A glutamate sits on a loop of the Rho-GAP domain of human Rho GTPase-activating protein 10, placing a negative charge near a helical surface of valines, leucines and a methionine. This site is the target for a 70-residue minibinder.

Target sequence: AQLDKMGFTIIRKCISAVETRGINDQGLYRVVGVSSKVQRLLSMLMDVKTCNEVDLENSADWEVKTITSALKQYLRSLPEPLMTYELHGDFIVPAKSGSPESRVNAIHFLVHKLPEKNKEMLDILVKHLTNVSNHSKQNLMTVANLGVVFGPTLMRPQEETVAALMDLKFQNIVVEILIENHEKIF

Starting binder sequence: QDNRKLSDAEIDAIMREMKEAGLEFDEEEHRRKLRGSVSFLVRFLKYGLGTLDSKTSNSLIESVVRVLNQ

Modelled complex:
């Protein structure tokens, strides 16, 4: 997977279908699709010969949980995490801060240090996740639940260490801050 | 350290915590892999935690970190 024109098309198609068909589905993004179906969908979306034939919004072939799992797997398959290896540690530091205002301001600054394509895709995704959380009475996906799903999906250190375990909850908090403060940060 | 080998007591405690939290896994296979490295534990938890409710997920992370820091 690459952070390129096709990748943006995949993300926008998946988001559009989820918002059209699945915004009220219980456990949205937490419930995982069947692995073989997820891989089949991704391979079709990433192939220029078939990607325009995939109808996520009107076809009965693709369950919502398959679409959400494909979106997550695309992000996990990027050569480096969307929020980059370089800025990983910088994002973690403000998540440990006790001051809500200083956390938001620091995250705002760091988001604008991301390469332009990374920031653009993050903006699209976080706007979608805010919409998902706004339907939490039906879908049961609070900002905190989305943080647990997307923390490790959007952020990963170069090495999988004990320190990385200790930082997992702070990765989740970074995503919560992004969702709760989307308009101020982007 | 970050590359250190997990003790049998740590593996037992971690396996119990993961099972109680509701993660599904092959106990024999995961015990064998946990003897191999902390990095397997980190990779397994990285995406498995997202299948749990946030309160349960955060509690499990805290429990695992507590075991590793003893």
């Amino acid at each position: 997977a690459q952070l390129d024109k096709m990748g943006f098309t995949i993300i926008r198609k998946c988001i559009s279908a989820v918002e059209t068909r699945g915004i009220n589905d219980q456990g949205l993004y937490r419930v995982v699709g069947v692995s073989s179906k997820v891989q089949r969908l991704l391979s079709m979306l990433m192939d220029v010969k078939t990607c325009n034939e995939v109808d996520l919004e009107n076809s009965a072939d693709w369950e919502v949980k398959t679409i959400t799992s494909a979106l997550k797997q695309y992000l996990r398959s990027l050569p480096e995490p969307l929020m980059t290896y370089e800025l990983h540690g910088d994002f973690i530091v403000p998540a440990k801060s006790g001051s809500p205002e200083s956390r938001v301001n620091a995250i705002h600054f760091l988001v604008h240090k991301l390469p332009e394509k990374n920031k653009e895709m993050l903006d699209i995704l976080v706007k979608h996740l805010t919409n998902v959380s706004n339907h939490s009475k039906q879908n049961l996906m609070t900002v905190a639940n989305l943080g647990v799903v997307f923390g490790p999906t959007l952020m990963r250190p170069q090495e999988e260490t004990v320190a990385a375990l200790m930082d997992l909850k702070f990765q989740n908090i970074v995503v919560e801050i992004l969702i709760e403060n989307h308009e101020k940060i982007f | 350290q970050d590359n250190r080998k997990l003790s049998d007591a740590e593996i037992d405690a971690i396996m119990r915590e993961m099972k109680e939290a509701g993660l599904e896994f092959d106990e024999e296979e995961h015990r064998r892999k946990l003897r191999g490295s902390v990095s397997f534990l980190v990779r397994f938890l990285k995406y498995g935690l997202g299948t749990l409710d946030s309160k349960t997920s955060n509690s499990l992370i805290e429990s695992v970190v507590r075991v590793l820091n003893q």

The glutamate is the target's E160, and in the starting design it meets V42, R43 and K46 of the binder's third helix. The binder's fourth helix runs from target residues A144, N145 and V148 to V162, L165 and M166. All structures and effects described here come from computation, and none was measured in an experiment.

## Variant 1: G50L/S57W

The predicted effect of G50L/S57W on the starting design is negative. In helix 3, leucine at position 50 only grazes the target, as the glycine did. In helix 4, S57 rests against the target's V148, and tryptophan reaches further, to L168 and N172. Meanwhile, binder V42 loses its packing against E160, and binder S54 against N145. The added bulk may shift the binder, though neither mutation is tested alone.

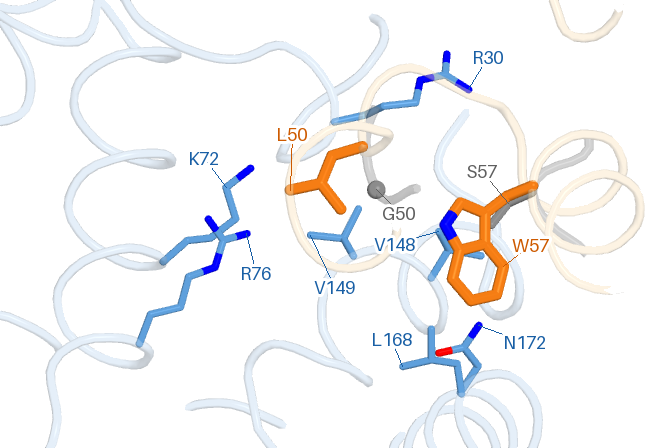
G50L/S57W near target R30, V148, L168 and N172, with old side chains in gray, new ones in orange and target residues in blue. Each close-up shows one of several predicted models, with close polar atoms joined by dashes; some don't hold up in repeat predictions, and the text doesn't count them.

## Variant 2: I61L/V65I

I61L/V65I has a large positive predicted effect. Both positions lie in helix 4. Where I61 only brushes the target's L165 and L168, leucine settles against both. V65 contacts target L165 and M166, while the longer isoleucine rests on M166 alone. Leucine branches further from the backbone than isoleucine, so the pair plausibly fits this nonpolar surface better. The two mutations share the credit and are carried forward in the running best.

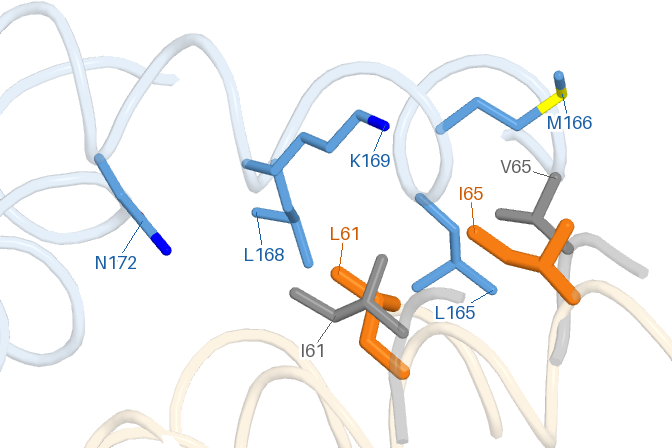
I61L/V65I beside target L165, M166 and L168.

## Variant 3: V67I

For V67I, the predicted effect is neutral. Neither side chain at this helix 4 position makes a lasting contact with the target, which probably explains why an extra carbon matters so little. Binder S39 and K46 pick up contacts with target E160 and L168, respectively, but the running best is unchanged.

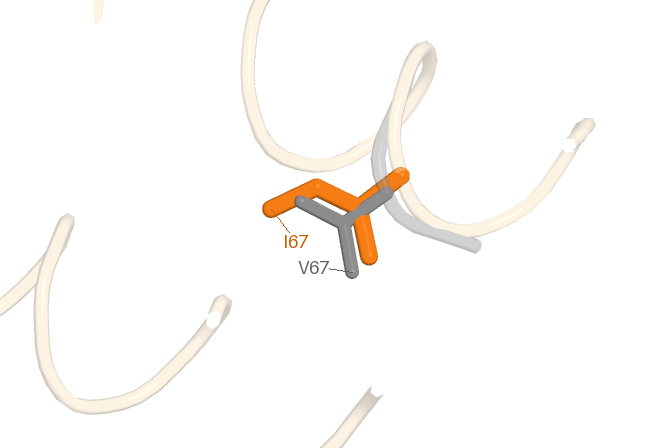
V67I, with no target residue near enough to be drawn.

## Variant 4: D2K/T51I

Together, D2K/T51I give a negative predicted effect. D2, in a binder loop, touches the target's T161 and lies near the like-charged E159. Lysine keeps the first contact and forms a salt bridge with E159. In helix 3, position 51 skims target R30 and V32 as either threonine or isoleucine. The new charge pair looks favorable, so the contacts do not explain the decline.

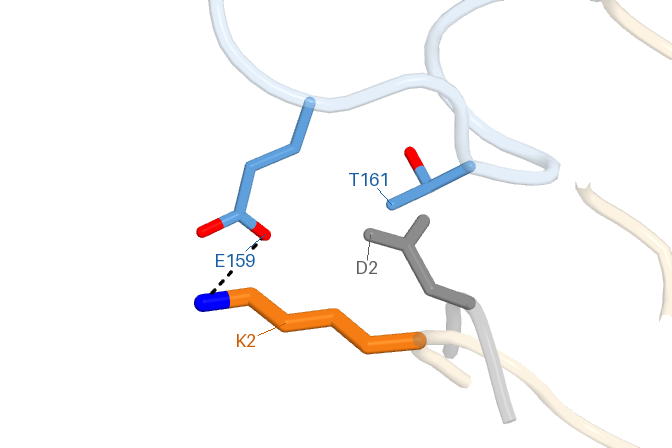
D2K beside target E159 and T161, with the old binder overlaid on the new pose.

## Variant 5: K46S

The predicted effect of K46S is positive. Lysine in helix 3 lies against the target's P152 and forms a salt bridge with E160, whereas serine makes only glancing contact with P152 and L168. Other binder residues step in: R43 forms a salt bridge with E160, S39 hydrogen-bonds to it, and V42 meets T161. This rearrangement around the target loop seems to outweigh the lost lysine contacts. K46S joins the running best.

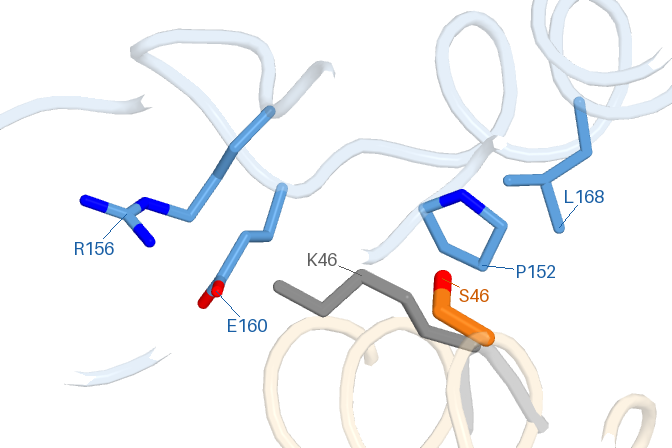
K46S among target P152, R156, E160 and L168.

## Variant 6: S46R/S57A

S46R/S57A comes out neutral in its predicted effect. Arginine restores a salt bridge from position 46 to the target's E160 and lies against P152 and P157, but the binder's S39 hydrogen bond and V42 contact with T161 disappear. Alanine at 57 touches target V148 just as serine does. Gains and losses may cancel, and the pair is not kept.

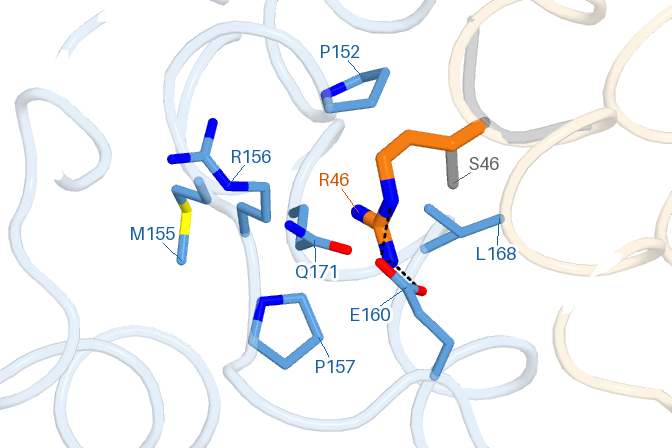
S46R with target residues including P152, P157 and E160.

## Variant 7: Y47Q/I65W

With Y47Q/I65W, the predicted effect is negative. Y47 in helix 3 spans the target's R76 and P152, and glutamine retains only R76. Tryptophan at 65 spreads from target M166 onto V162 and A163, while binder L45 loses L165 and binder V42 loses T161. Aromatic rings pack well against proline, so removing the tyrosine could be the cost. The bulky tryptophan could equally be displacing helix 3.

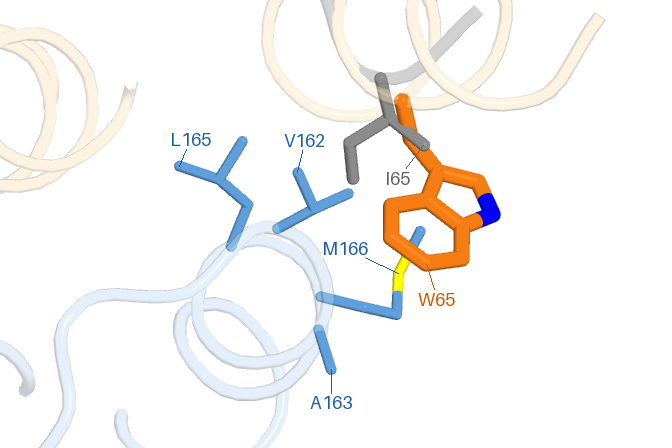
I65W beside target V162, A163, L165 and M166.

## Variant 8: D53R/S54Y

D53R/S54Y makes no appreciable predicted difference. Binder loop position 53 stays at the fringe of the target's R30 despite the charge reversal. S54 in helix 4 sits against target A144 and N145 and hydrogen-bonds to the latter. Tyrosine gives up the hydrogen bonding and adds contact with V148, perhaps an even trade. The running best keeps D53 and S54.

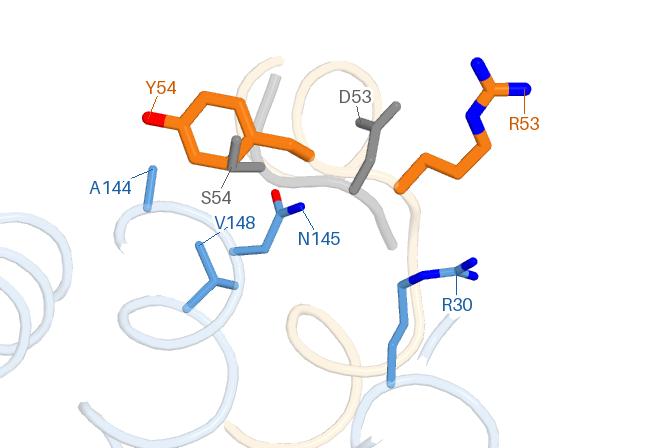
D53R/S54Y near target R30, A144, N145 and V148.

## Variant 9: T51S/V67I

The predicted effect of T51S/V67I is neutral. Serine, like threonine, only brushes the target's R30 and V32, and position 67 again has no stable partner. These conservative changes probably lie too far from the main contacts to matter, and neither is retained.

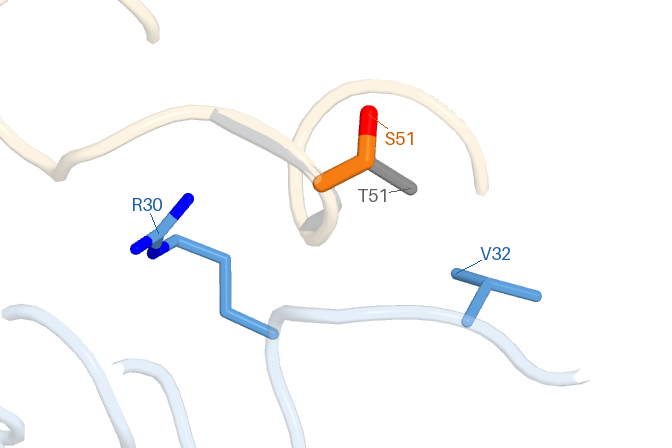
T51S near target R30 and V32.

## Variant 10: R43Y/L52N

R43Y/L52N has a strongly negative predicted effect. In the running best, R43 lies against the target's E160 and forms a salt bridge with it, while binder loop residue L52 grazes target R30. The variant cannot be placed reliably on the target, so its contacts are unknown. Tyrosine cannot supply the lost charge, which is one likely cause, but a polar residue in place of L52 might also unsettle the binder's own fold.

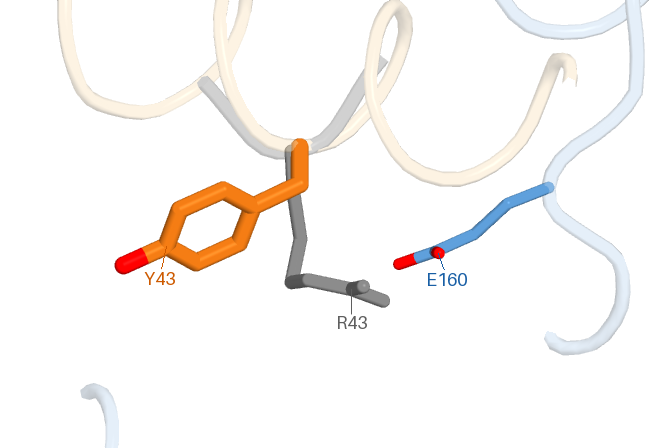
R43Y and target E160.

## Variant 11: R43G/T51Q

For R43G/T51Q, the predicted effect is negative. Glycine removes the salt bridge and nearly all contact between position 43 and the target's E160, and it also tends to destabilize helices. Glutamine at 51 gains packing against target V32. Both variants that replace R43 fare worse, which suggests that the arginine matters, although each carries a second mutation.

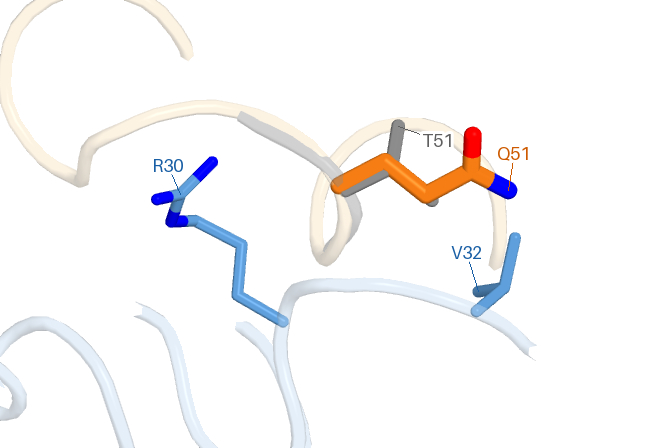
T51Q beside target R30 and V32.

## Variant 12: S37G/S57A

A slightly positive predicted effect follows from S37G/S57A. Position 37, in a binder loop, has no persistent target contact before or after. Alanine at 57 keeps the contact with target V148, and binder D2 loses its contact with T161. The contacts offer no clear explanation, though alanine suits a helix and a nonpolar neighbor, and glycine may relax the loop. Both mutations enter the running best.

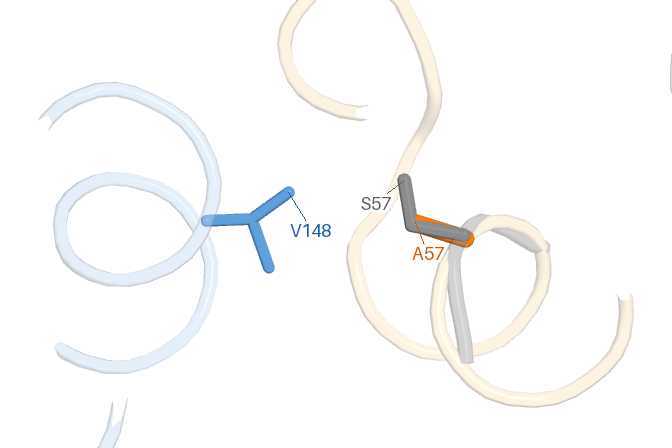
S57A beside target V148.

## Variant 13: S59E

S59E is neutral in its predicted effect. Neither serine nor glutamate at this helix 4 position engages the target steadily. Elsewhere, binder E62 gains a salt bridge with target K169, and binder D2 and R4 touch T161 and V162. Such contacts may be too exposed to add much, and S59 stays.

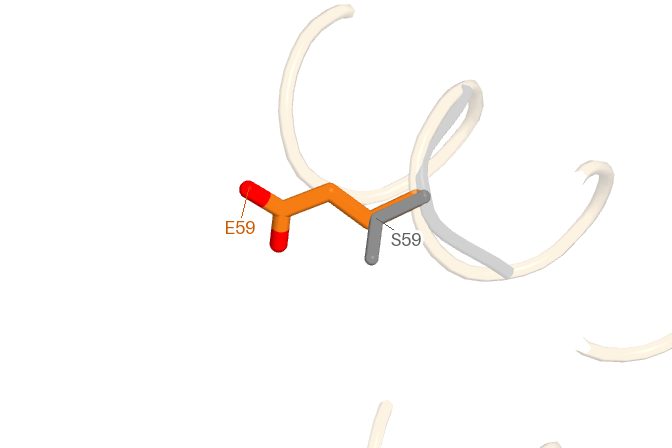
S59E, with no target residue within drawing range.

## Variant 14: L49Y/L61Q

The predicted effect of L49Y/L61Q is negative and large. In helix 3, tyrosine at 49 presses against the target's V148 and L168, which the leucine scarcely reaches. Glutamine at 61 abandons the packing against target L165 and L168, instead hydrogen-bonding to the target backbone and leaning on K169. Binder L45, Y47 and S54 also lose packing contacts. A polar amide on this nonpolar patch is a plausible cause, though crowding by the tyrosine may contribute.

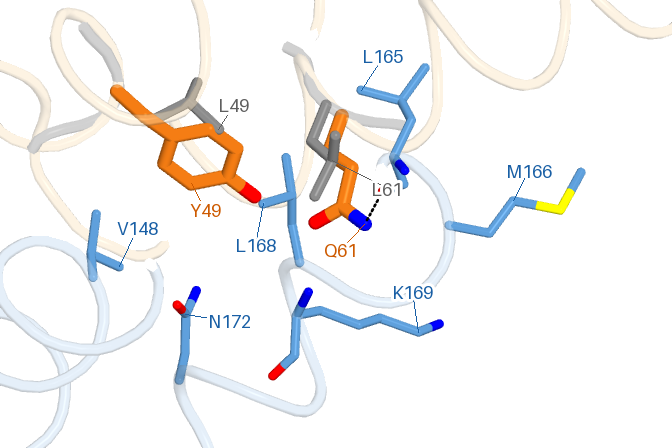
L49Y/L61Q with target residues including V148, L165, L168 and K169.

## What the target wants

The best design overall is variant 12, which carries S37G/K46S/S57A/I61L/V65I. Relative to the start, the predicted effect is strongly positive, and the interface is modelled with confidence.

Final binder sequence: QDNRKLSDAEIDAIMREMKEAGLEFDEEEHRRKLRGGVSFLVRFLSYGLGTLDSKTANSLLESVIRVLNQ

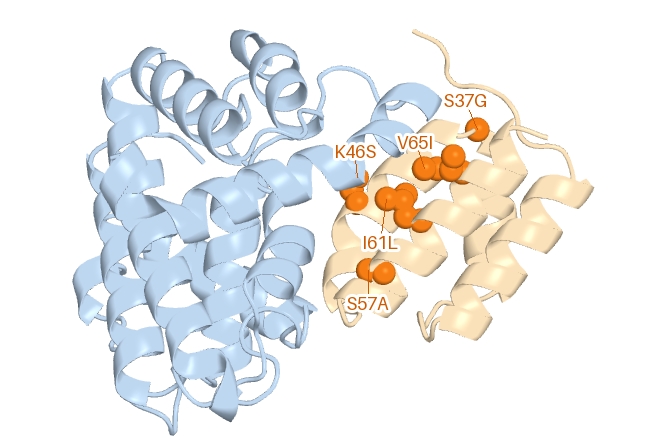
The final complex, with the target in pale blue, the binder in pale orange and side chains that differ from the start as orange spheres.

The predictions favor medium-sized aliphatic side chains over the target's nonpolar helical surface. Binder L61 covers L165 and L168, I65 meets M166, L45 adds to the cover of L165, and L68 rests on V162. A small binder residue at 57 suffices against V148, with S54 beside A144 and N145 and the ring of Y47 across R76 and P152.

At the target's E160, they favor arginine at binder position 43, supported by a hydrogen bond from S39 and packing from V42. Serine does better than lysine at 46, while arginine there, tested alongside S57A, roughly matches serine. The substitutions tried at binder positions 59 and 67, away from the target, change little.

The changes to avoid, each inferred from paired mutations, are replacing R43 or Y47, making position 61 polar, and putting tryptophan at 57 or 65. An added contact or salt bridge does not by itself improve predicted binding, so each mutation is best judged by what happens across the whole interface.